Scientist: How does an antibody grip a surface where long, positive side chains mingle with acids and an exposed aromatic ring? That is the problem at this site on a Bacillota protein of the DNA/RNA non-specific endonuclease family.

Target: MKSYVEYIDSNGYKYATDSSGRIANAQGDLQLGEGIRNPYAQRTVGGADRLPTDDGGHLIGKQFNGSGQIDNLVPQNSGINRSGGEWYKMEQNWANALNEGSKVKVDITPNYSGNVARTHSFNVDYWIDGEKFIQIIMNP

Starting antibody Fv: VH: QVQLKESGPDLVQPSQTLSLTCTVSGFSLTQYEVHWVRQPPGKGLEWVGTLYDEEETFYNSALKSRLSISRDTSKNQVFLKLSSLETEDTAMYYCTREDDSDYSPFSLAYWGQGTSVTVSS VL: DIQMTQTTSSLSASLGDRVTFSCRASQDIGTDLNWYQQKPDGTVKLLIFYAKDLQSGVPSRFSGSGSGTDYSLTIANLEQEDFATYFCQQETALPYTFGSGTKLEIK

Modelled complex:
Amino acid sequence: MKSYVEYIDSNGYKYATDSSGRIANAQGDLQLGEGIRNPYAQRTVGGADRLPTDDGGHLIGKQFNGSGQIDNLVPQNSGINRSGGEWYKMEQNWANALNEGSKVKVDITPNYSGNVARTHSFNVDYWIDGEKFIQIIMNP
Amino acid sequence: QVQLKESGPDLVQPSQTLSLTCTVSGFSLTQYEVHWVRQPPGKGLEWVGTLYDEEETFYNSALKSRLSISRDTSKNQVFLKLSSLETEDTAMYYCTREDDSDYSPFSLAYWGQGTSVTVSS
Amino acid sequence: DIQMTQTTSSLSASLGDRVTFSCRASQDIGTDLNWYQQKPDGTVKLLIFYAKDLQSGVPSRFSGSGSGTDYSLTIANLEQEDFATYFCQQETALPYTFGSGTKLEIK
């Protein structure tokens, strides 16, 4: 992706890239919806730095109308992303809160080691009805 | 409601070109991939290929030299062409679509009823 | 290509029985294993994805297990509609590949 790009999509989600054109941040006020998936991007994200155990994970999930494009996709360990994983559980917490009528805001920052395209970890700040939570999720 | 339906000739001759159509409804071809899968009589399922967009195709290497998959998104149609037919190309042909969930994007969740094709001299 | 092997071509069972289907991959595919049901009329339906996760609308009497190279599908309390052919399939790599199938027949 182009370096140092920042834009806001039609759902109000902000996406940004770093100096190397990698995803630097995804944030916004979550809404439930049926976003559009790009299966090719999901199979290929991370390029040579992708591990065999990675999924093409959304930073802001499809269930929240997150972008299906490379601006919102990272190589993400399947153990954290699939049912029972730490990322999965965090997303279920957000979805449950939205279904109960709570407001959910998220601010997701992927972290990298050096010039590698694969995320090392994620700093996730989120708010449920204004109450702030902080979660750091390793991407093993 | 997601639906896929295959259509085309049921009997073709060797060396001819097979042309099949998958007509879809309930989703947009600009947003979802359609895969072709075939099953020779008495045998298992064989993945044939998919078209991501007009520039990105993924074909089973055993068929690649004879295979063309294309689409007309305005008509909700995906096309399979298989040239230089052999009797071994006799099969039930299915079109199928991947699941659109966050957690199972690549499983083949929606299937057409299939269309039977016989290649006979 | 990743080969999927179902060594048993058919099983016989009665209504109410428990049956188990086996599937083996030629290499480690983790949990990238799906199970499909094919009815006698040719209709195909996804049952299990990621080796053990139940597709929406599939009865809980179906279950899957395994990882790495060895996988199983189990049907408890067989019903009339369960007499069909069952295929495993790997999604780790294109081309997707399927087992040859195991037909479940009424005894």
């Amino acid at each position: 992706m182009k370096s140092y790009v920042e834009y806001i999509d039609s759902n109000g989600y902000k996406y940004a890239t770093d100096s190397s054109g990698r995803i630097a941040n995804a944030q916004g006020d979550l809404q439930l919806g049926e976003g559009i998936r790009n299966p090719y991007a999901q199979r290929t994200v991370g390029g040579a730095d992708r591990l065999p155990t990675d999924d093409g994970g959304h930073l802001i999930g499809k269930q929240f109308n997150g972008s299906g494009q490379i601006d919102n996709l990272v190589p993400q360990n399947s153990g954290i992303n699939r049912s029972g994983g730490e990322w999965y559980k965090m997303e279920q917490n957000w979805a449950n809160a939205l279904n109960e009528g709570s407001k959910v805001k998220v601010d997701i920052t992927p972290n990298y080691s050096g010039n590698v395209a694969r995320t090392h970890s994620f700093n996730v700040d989120y708010w449920i009805d204004g109450e702030k939570f902080i979660q750091i999720i390793m991407n093993p | 409601q997601v639906q896929l339906k295959e259509s085309g000739p049921d009997l073709v001759q060797p060396s001819q070109t097979l042309s099949l159509t998958c007509t879809v409804s309930g989703f947009s071809l600009t947003q979802y991939e359609v895969h072709w899968v075939r099953q020779p009589p008495g045998k298992g399922l064989e993945w044939v290929g998919t078209l991501y967009d007009e520039e990105e195709t993924f074909y089973n290497s055993a068929l690649k030299s004879r295979l063309s998959i294309s689409r007309d998104t305005s008509k909700n149609q995906v096309f399979l062409k298989l040239s230089s037919l052999e009797t071994e190309d006799t099969a039930m042909y299915y079109c199928t679509r991947e699941d659109d969930s966050d957690y199972s994007p690549f499983s083949l969740a929606y299937w057409g009823q299939g269309t039977s094709v016989t290649v006979s001299s | 290509d990743i080969q999927m092997t179902q060594t048993t071509s058919s099983l016989s069972a009665s209504l109410g029985d428990r049956v188990t289907f086996s599937c083996r991959a030629s290499q480690d595919i983790g949990t990238d294993l799906n199970w499909y049901q094919q009815k006698p009329d040719g209709t195909v339906k996804l049952l299990i994805f990621y080796a053990k996760d139940l597709q929406s609308g599939v009865p809980s009497r179906f279950s899957g297990s395994g990882s790495g190279t060895d996988y199983s599908l189990t049907i408890a309390n067989l019903e009339q509609e369960d007499f069909a052919t069952y295929f495993c399939q790997q999604e780790t790599a294109l081309p997707y590949t399927f087992g040859s199938g195991t037909k479940l027949e009424i005894k």

Colleague: All structures and outcomes here are computed, not measured. Numbering runs sequentially along each chain. Initially, heavy-chain CDR-H3 acids pair with target Arg37 and Lys62, CDR-H2 lies against target Tyr40, and the light chain holds target Arg82.

Scientist: What does heavy-chain E33L+Y52H do?

Colleague: It is predicted to bind far worse. Glu33 in CDR-H1 rests against target Pro39, while Tyr52 in CDR-H2 hydrogen-bonds to target Asn38 and touches Tyr40. The variant has no reliable placement, and the trial cannot separate the mutations.

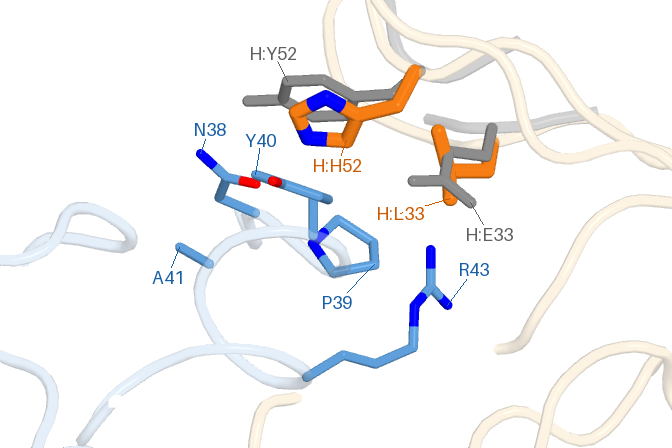
Heavy-chain E33L+Y52H overlaid on the earlier pose near target Asn38, Pro39 and Tyr40, with old side chains gray, new ones orange and target residues blue. These views use one predicted model apiece and draw its polar contacts as dashes; some don't hold up in repeat predictions, and the text doesn't count them.

Scientist: And heavy-chain E98W+P105Y, in CDR-H3?

Colleague: A large predicted loss, with no convincing pose. Glu98 grazes target Pro39, and Pro105 lies against target Arg37. Two bulky rings may crowd the loop, or it may need proline's stiffness.

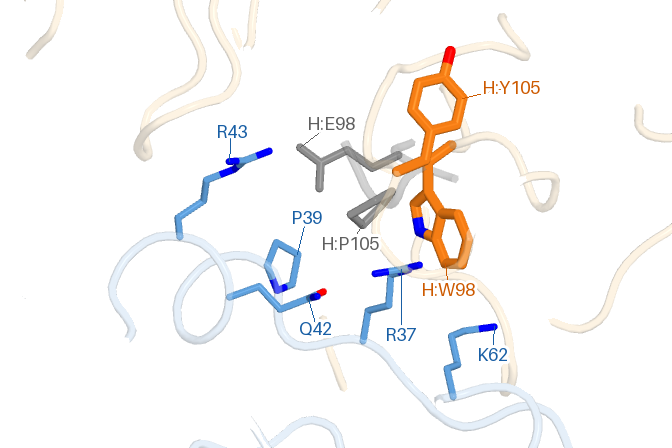
Heavy-chain E98W+P105Y near target Arg37, Pro39 and Arg43.

Scientist: What about heavy-chain E56H, in CDR-H2?

Colleague: The modelled interface improves, and this becomes the reference. Both residues contact target Tyr40, but a largely neutral histidine plausibly suits that ring better than a carboxylate. Nearby, heavy-chain Tyr52 gains contact with target Arg43, while heavy-chain Phe58 leaves Tyr40.

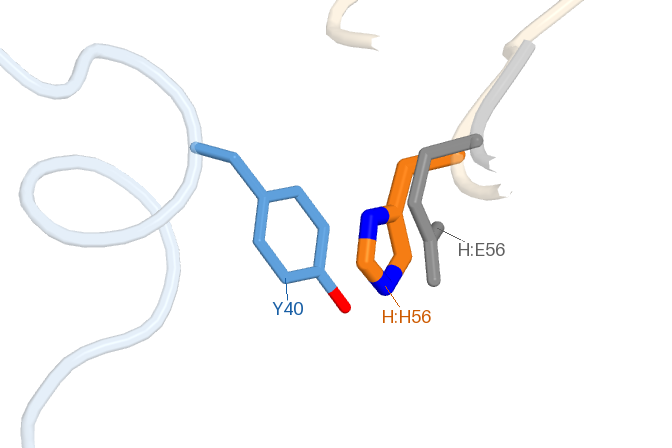
Heavy-chain E56H beside target Tyr40.

Scientist: How does light-chain Y96A fare?

Colleague: It is predicted to bind much worse. Tyr96 in CDR-L3 lies against target Arg43 and hydrogen-bonds to it. Alanine's methyl can replace neither the ring nor the hydroxyl, and no dependable pose emerges.

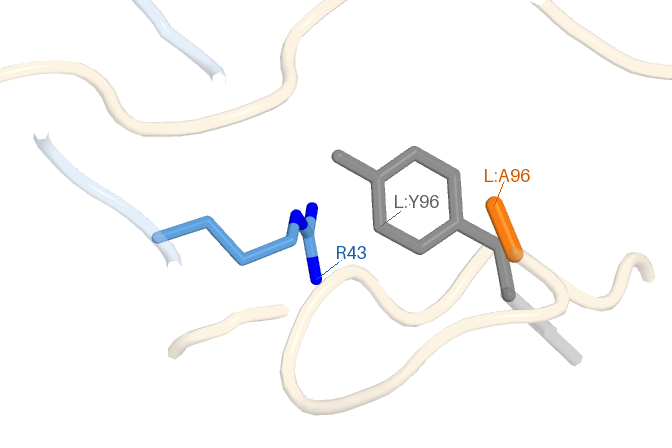
Light-chain Y96A near target Arg43.

Scientist: And light-chain Y96E?

Colleague: A predicted loss, though smaller than with alanine. Glutamate trades tyrosine's packing and hydrogen bond for a salt bridge to target Arg43. Opposite charge apparently makes up only partly for the ring's broad surface.

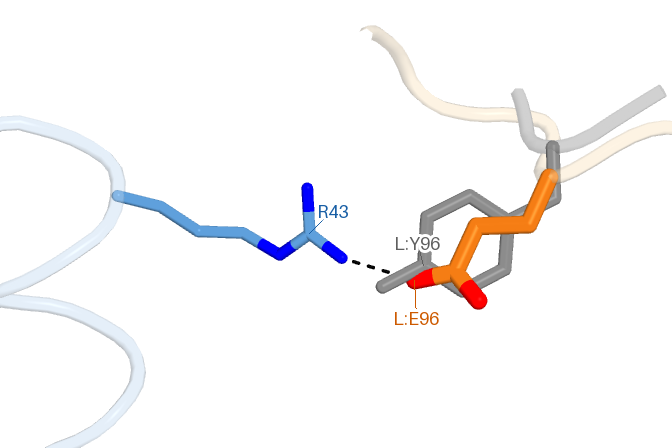
Light-chain Y96E beside target Arg43.

Scientist: What happens with light-chain D53Y, in CDR-L2?

Colleague: The modelled interface deteriorates. Asp53 only brushes target Ser83, whereas tyrosine presses against it and hydrogen-bonds to its backbone. Other contacts rearrange, with heavy-chain Tyr52 losing target Arg43, but they give no clear explanation.

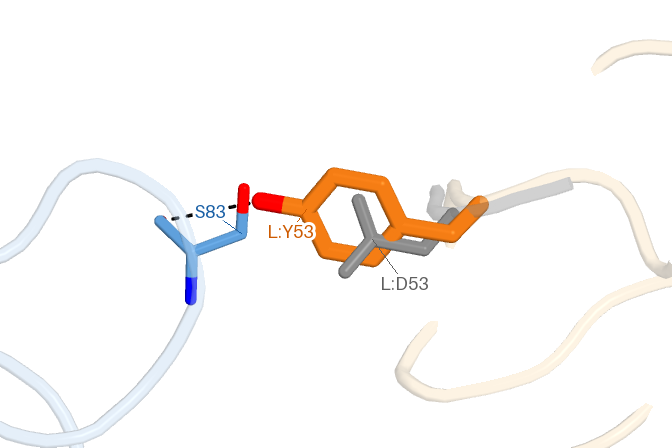
Light-chain D53Y beside target Ser83.

Scientist: What of heavy-chain Y32F+H56F?

Colleague: Predicted binding is far worse, and the pose is uncertain. Tyr32 in CDR-H1 contacts target Arg37, and His56 contacts target Tyr40. Both mutations keep a ring but remove polar atoms, so either could be responsible.

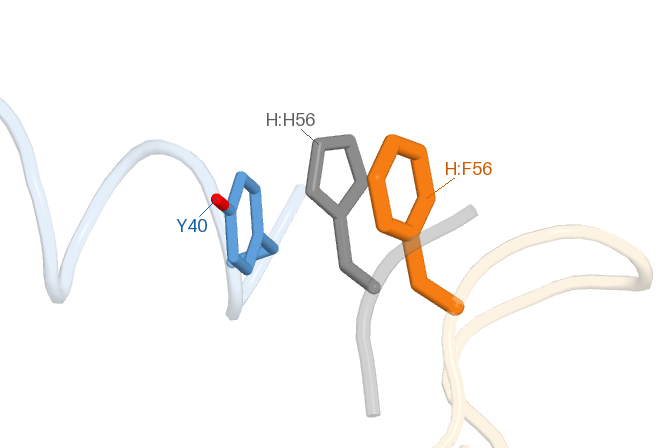
Heavy-chain H56F near target Tyr40.

Scientist: And heavy-chain D99N+light-chain Y96F?

Colleague: A large predicted loss, without a trustworthy placement. Asp99 in CDR-H3, which skims target Arg37, gives up its charge. Tyr96 gives up the hydroxyl that bonds to target Arg43. Either removal may matter.

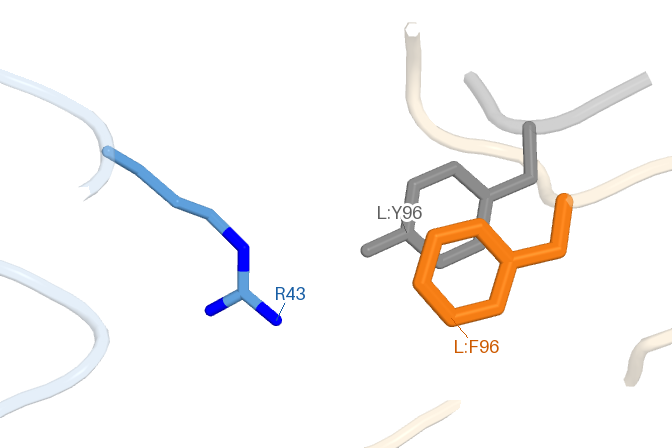
Light-chain Y96F near target Arg43.

Scientist: How about heavy-chain D100Q+light-chain T31V?

Colleague: This pair is predicted to bind far worse, with no settled pose. Asp100 in CDR-H3 sits near the like-charged target Glu34 but forms a salt bridge with target Lys62. Thr31 in CDR-L1 hydrogen-bonds to target Arg82. Glutamine lacks the charge and valine the hydroxyl, which probably outweighs any relief of repulsion.

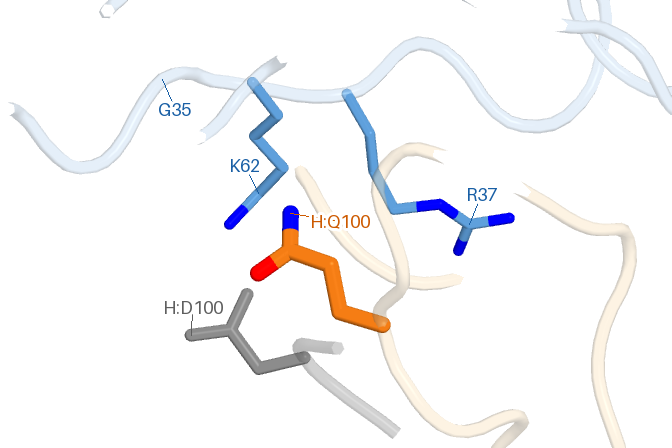
Heavy-chain D100Q near target Arg37 and Lys62.

Scientist: What does heavy-chain Y103S+F106V do in CDR-H3?

Colleague: A large predicted gain makes this the new reference. Tyr103 hydrogen-bonds to target Gln63 and Glu91 and touches Tyr88. In a shifted pose, serine instead bonds to target Asp55, Asn81 and the Gly56 backbone. Phe106 lies against target Pro39, Gln42 and Arg43, whereas valine merely grazes Arg37. Heavy-chain Asp102 also gains backbone hydrogen bonds to target Gln42 and His58, though it nears the like-charged Glu91. Smaller side chains may let the loop settle against the target's strand, but neither mutation earns the credit alone.

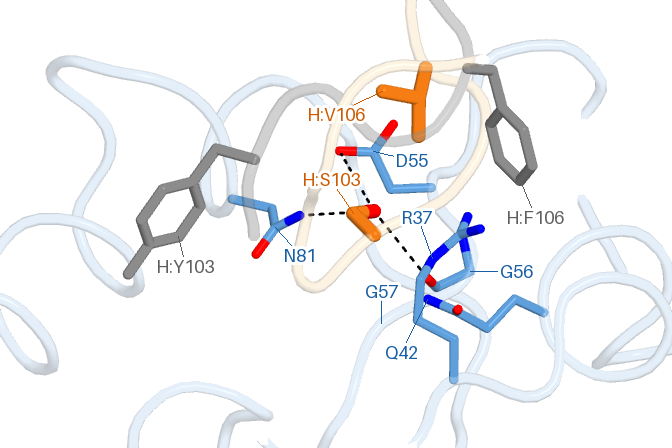
Heavy-chain Y103S+F106V, with the old binder overlaid on the new pose, near target Asp55, Gly56 and Asn81.

Scientist: And heavy-chain H56N?

Colleague: Predicted binding is essentially unchanged, so histidine stays. Asparagine keeps the contact with target Tyr40 and adds a hydrogen bond. A neutral polar side chain seems sufficient here, with or without a ring.

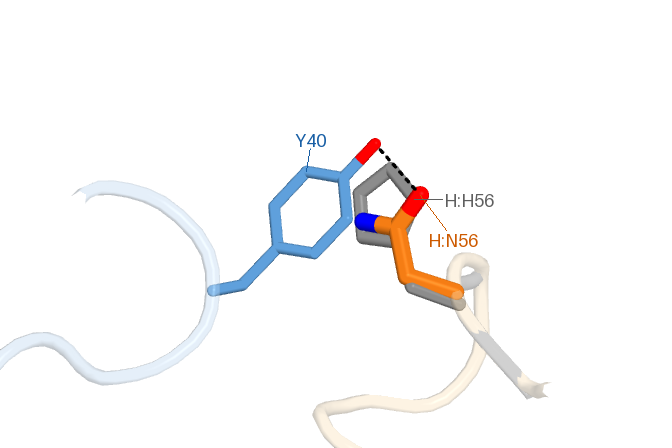
Heavy-chain H56N beside target Tyr40.

Scientist: What about heavy-chain D99S?

Colleague: It is predicted to bind worse. Neither residue makes lasting contact with the target, yet heavy-chain Asp100 loses its salt bridge to target Lys62, and heavy-chain Tyr32 loses target Arg37. Asp99 may help shape the loop or attract this positive patch from a distance.

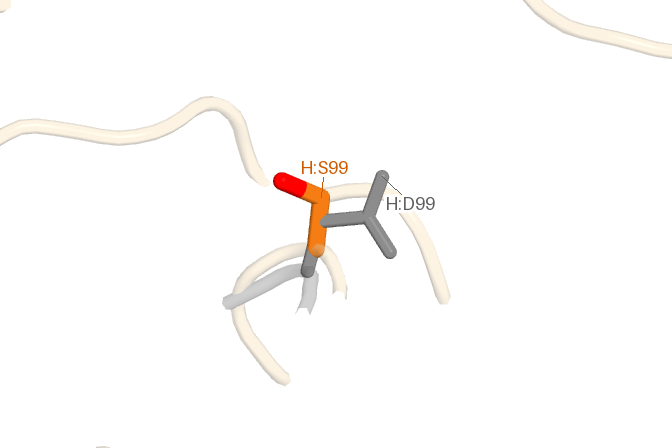
Heavy-chain D99S, with no target residue close enough to be drawn.

Scientist: How does heavy-chain S104E+P105N fare?

Colleague: The modelled interface deteriorates sharply, leaving no credible pose. Ser104 nestles against target Gln42, its backbone bonding to target Arg50 and Gly56. Pro105 has only glancing contacts, including target Asp54 and Asp55. Glutamate may be too long or too negative for this spot, and asparagine may loosen the loop.

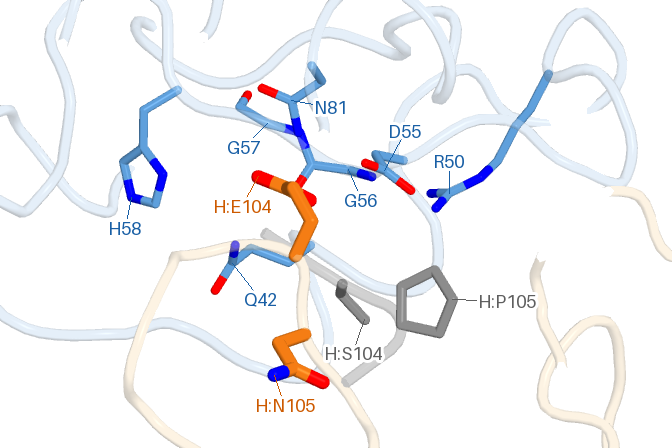
Heavy-chain S104E+P105N overlaid on the earlier pose near target Gln42, Arg50 and Gly56.

Scientist: And heavy-chain Y52H by itself?

Colleague: A large predicted loss. Tyr52 spans target Pro39, Tyr40 and Arg43. Histidine keeps only Tyr40 of these, though it hydrogen-bonds to target Asn38. Heavy-chain Ser103 also loses its bonds to target Asp55 and Gly56, suggesting that the larger ring helps seat the whole antibody. This mutation could also account for the loss with E33L+Y52H, though that background differs.

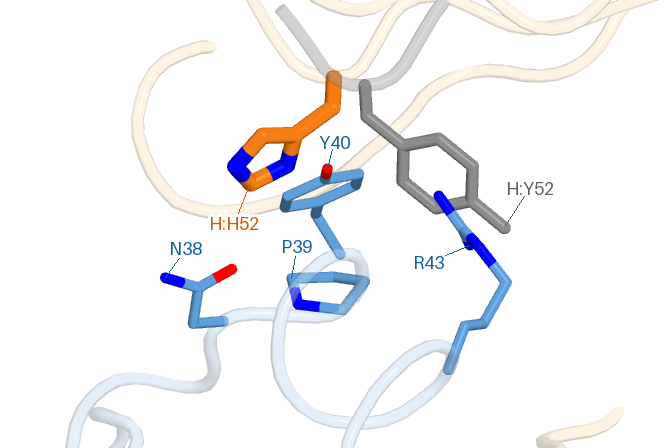
Heavy-chain Y52H near target Asn38, Pro39, Tyr40 and Arg43.

Scientist: What happens with heavy-chain S103Y+V106Y?

Colleague: It is predicted to bind far worse. The pose shifts, and Tyr103 returns to target Gln63, Glu91 and Tyr88, giving up serine's hydrogen bonds. Tyr106 reaches target Arg43 and bonds to its backbone, but heavy-chain Asp102 loses its backbone bonds to target Gln42 and His58. Paired rings again seem to keep the loop from settling.

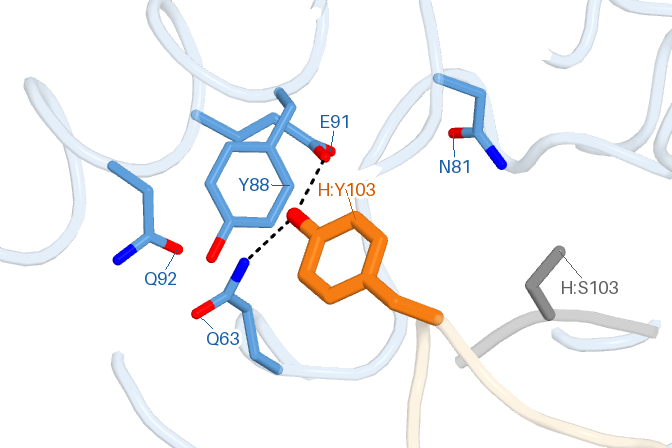
Heavy-chain S103Y, with the old binder overlaid on the new pose, near target Gln63, Tyr88 and Glu91.

Scientist: Which design comes out best overall?

Colleague: The one carrying heavy-chain E56H+Y103S+F106V. It is predicted to bind far better than the start, with moderate confidence in its interface.

Final design: VH: QVQLKESGPDLVQPSQTLSLTCTVSGFSLTQYEVHWVRQPPGKGLEWVGTLYDEEHTFYNSALKSRLSISRDTSKNQVFLKLSSLETEDTAMYYCTREDDSDSSPVSLAYWGQGTSVTVSS VL: DIQMTQTTSSLSASLGDRVTFSCRASQDIGTDLNWYQQKPDGTVKLLIFYAKDLQSGVPSRFSGSGSGTDYSLTIANLEQEDFATYFCQQETALPYTFGSGTKLEIK

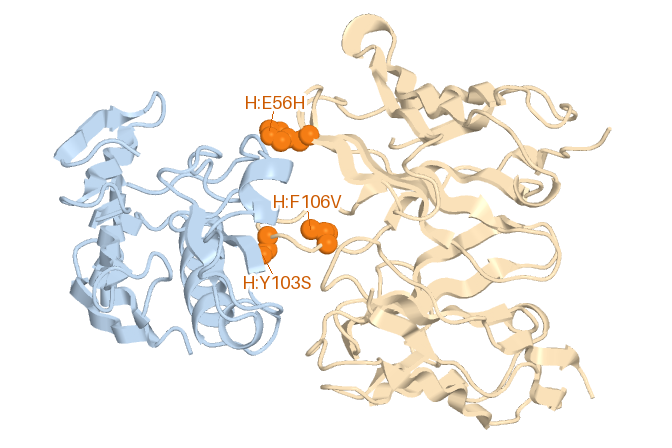
The whole final complex, with the target pale blue, the binder pale orange and side chains that differ from the start as orange spheres.

Scientist: So what does this target want from a binder?

Colleague: The predictions favor a CDR-H3 with small side chains at heavy-chain 103 and 106, judged as a pair, and with Ser104 and Pro105 retained. That lets Ser103 and the loop's backbone hydrogen-bond around target Asp55 to His58.

They favor tyrosine at heavy-chain 52 against target Pro39, Tyr40 and Arg43, and at light-chain 96 against Arg43. Beside target Tyr40, heavy-chain 56 does best with histidine or asparagine.

Acids meet the positive residues: heavy-chain Glu98 pairs with target Arg37 and Arg43, heavy-chain Asp100 with Lys62, and light-chain Asp32 with Arg82, alongside light-chain Thr31. Heavy-chain Asp99 appears to help indirectly.

Avoid crowding CDR-H3 with rings, shrinking those tyrosines, or assuming that a new salt bridge or hydrogen bond repays the contacts it displaces.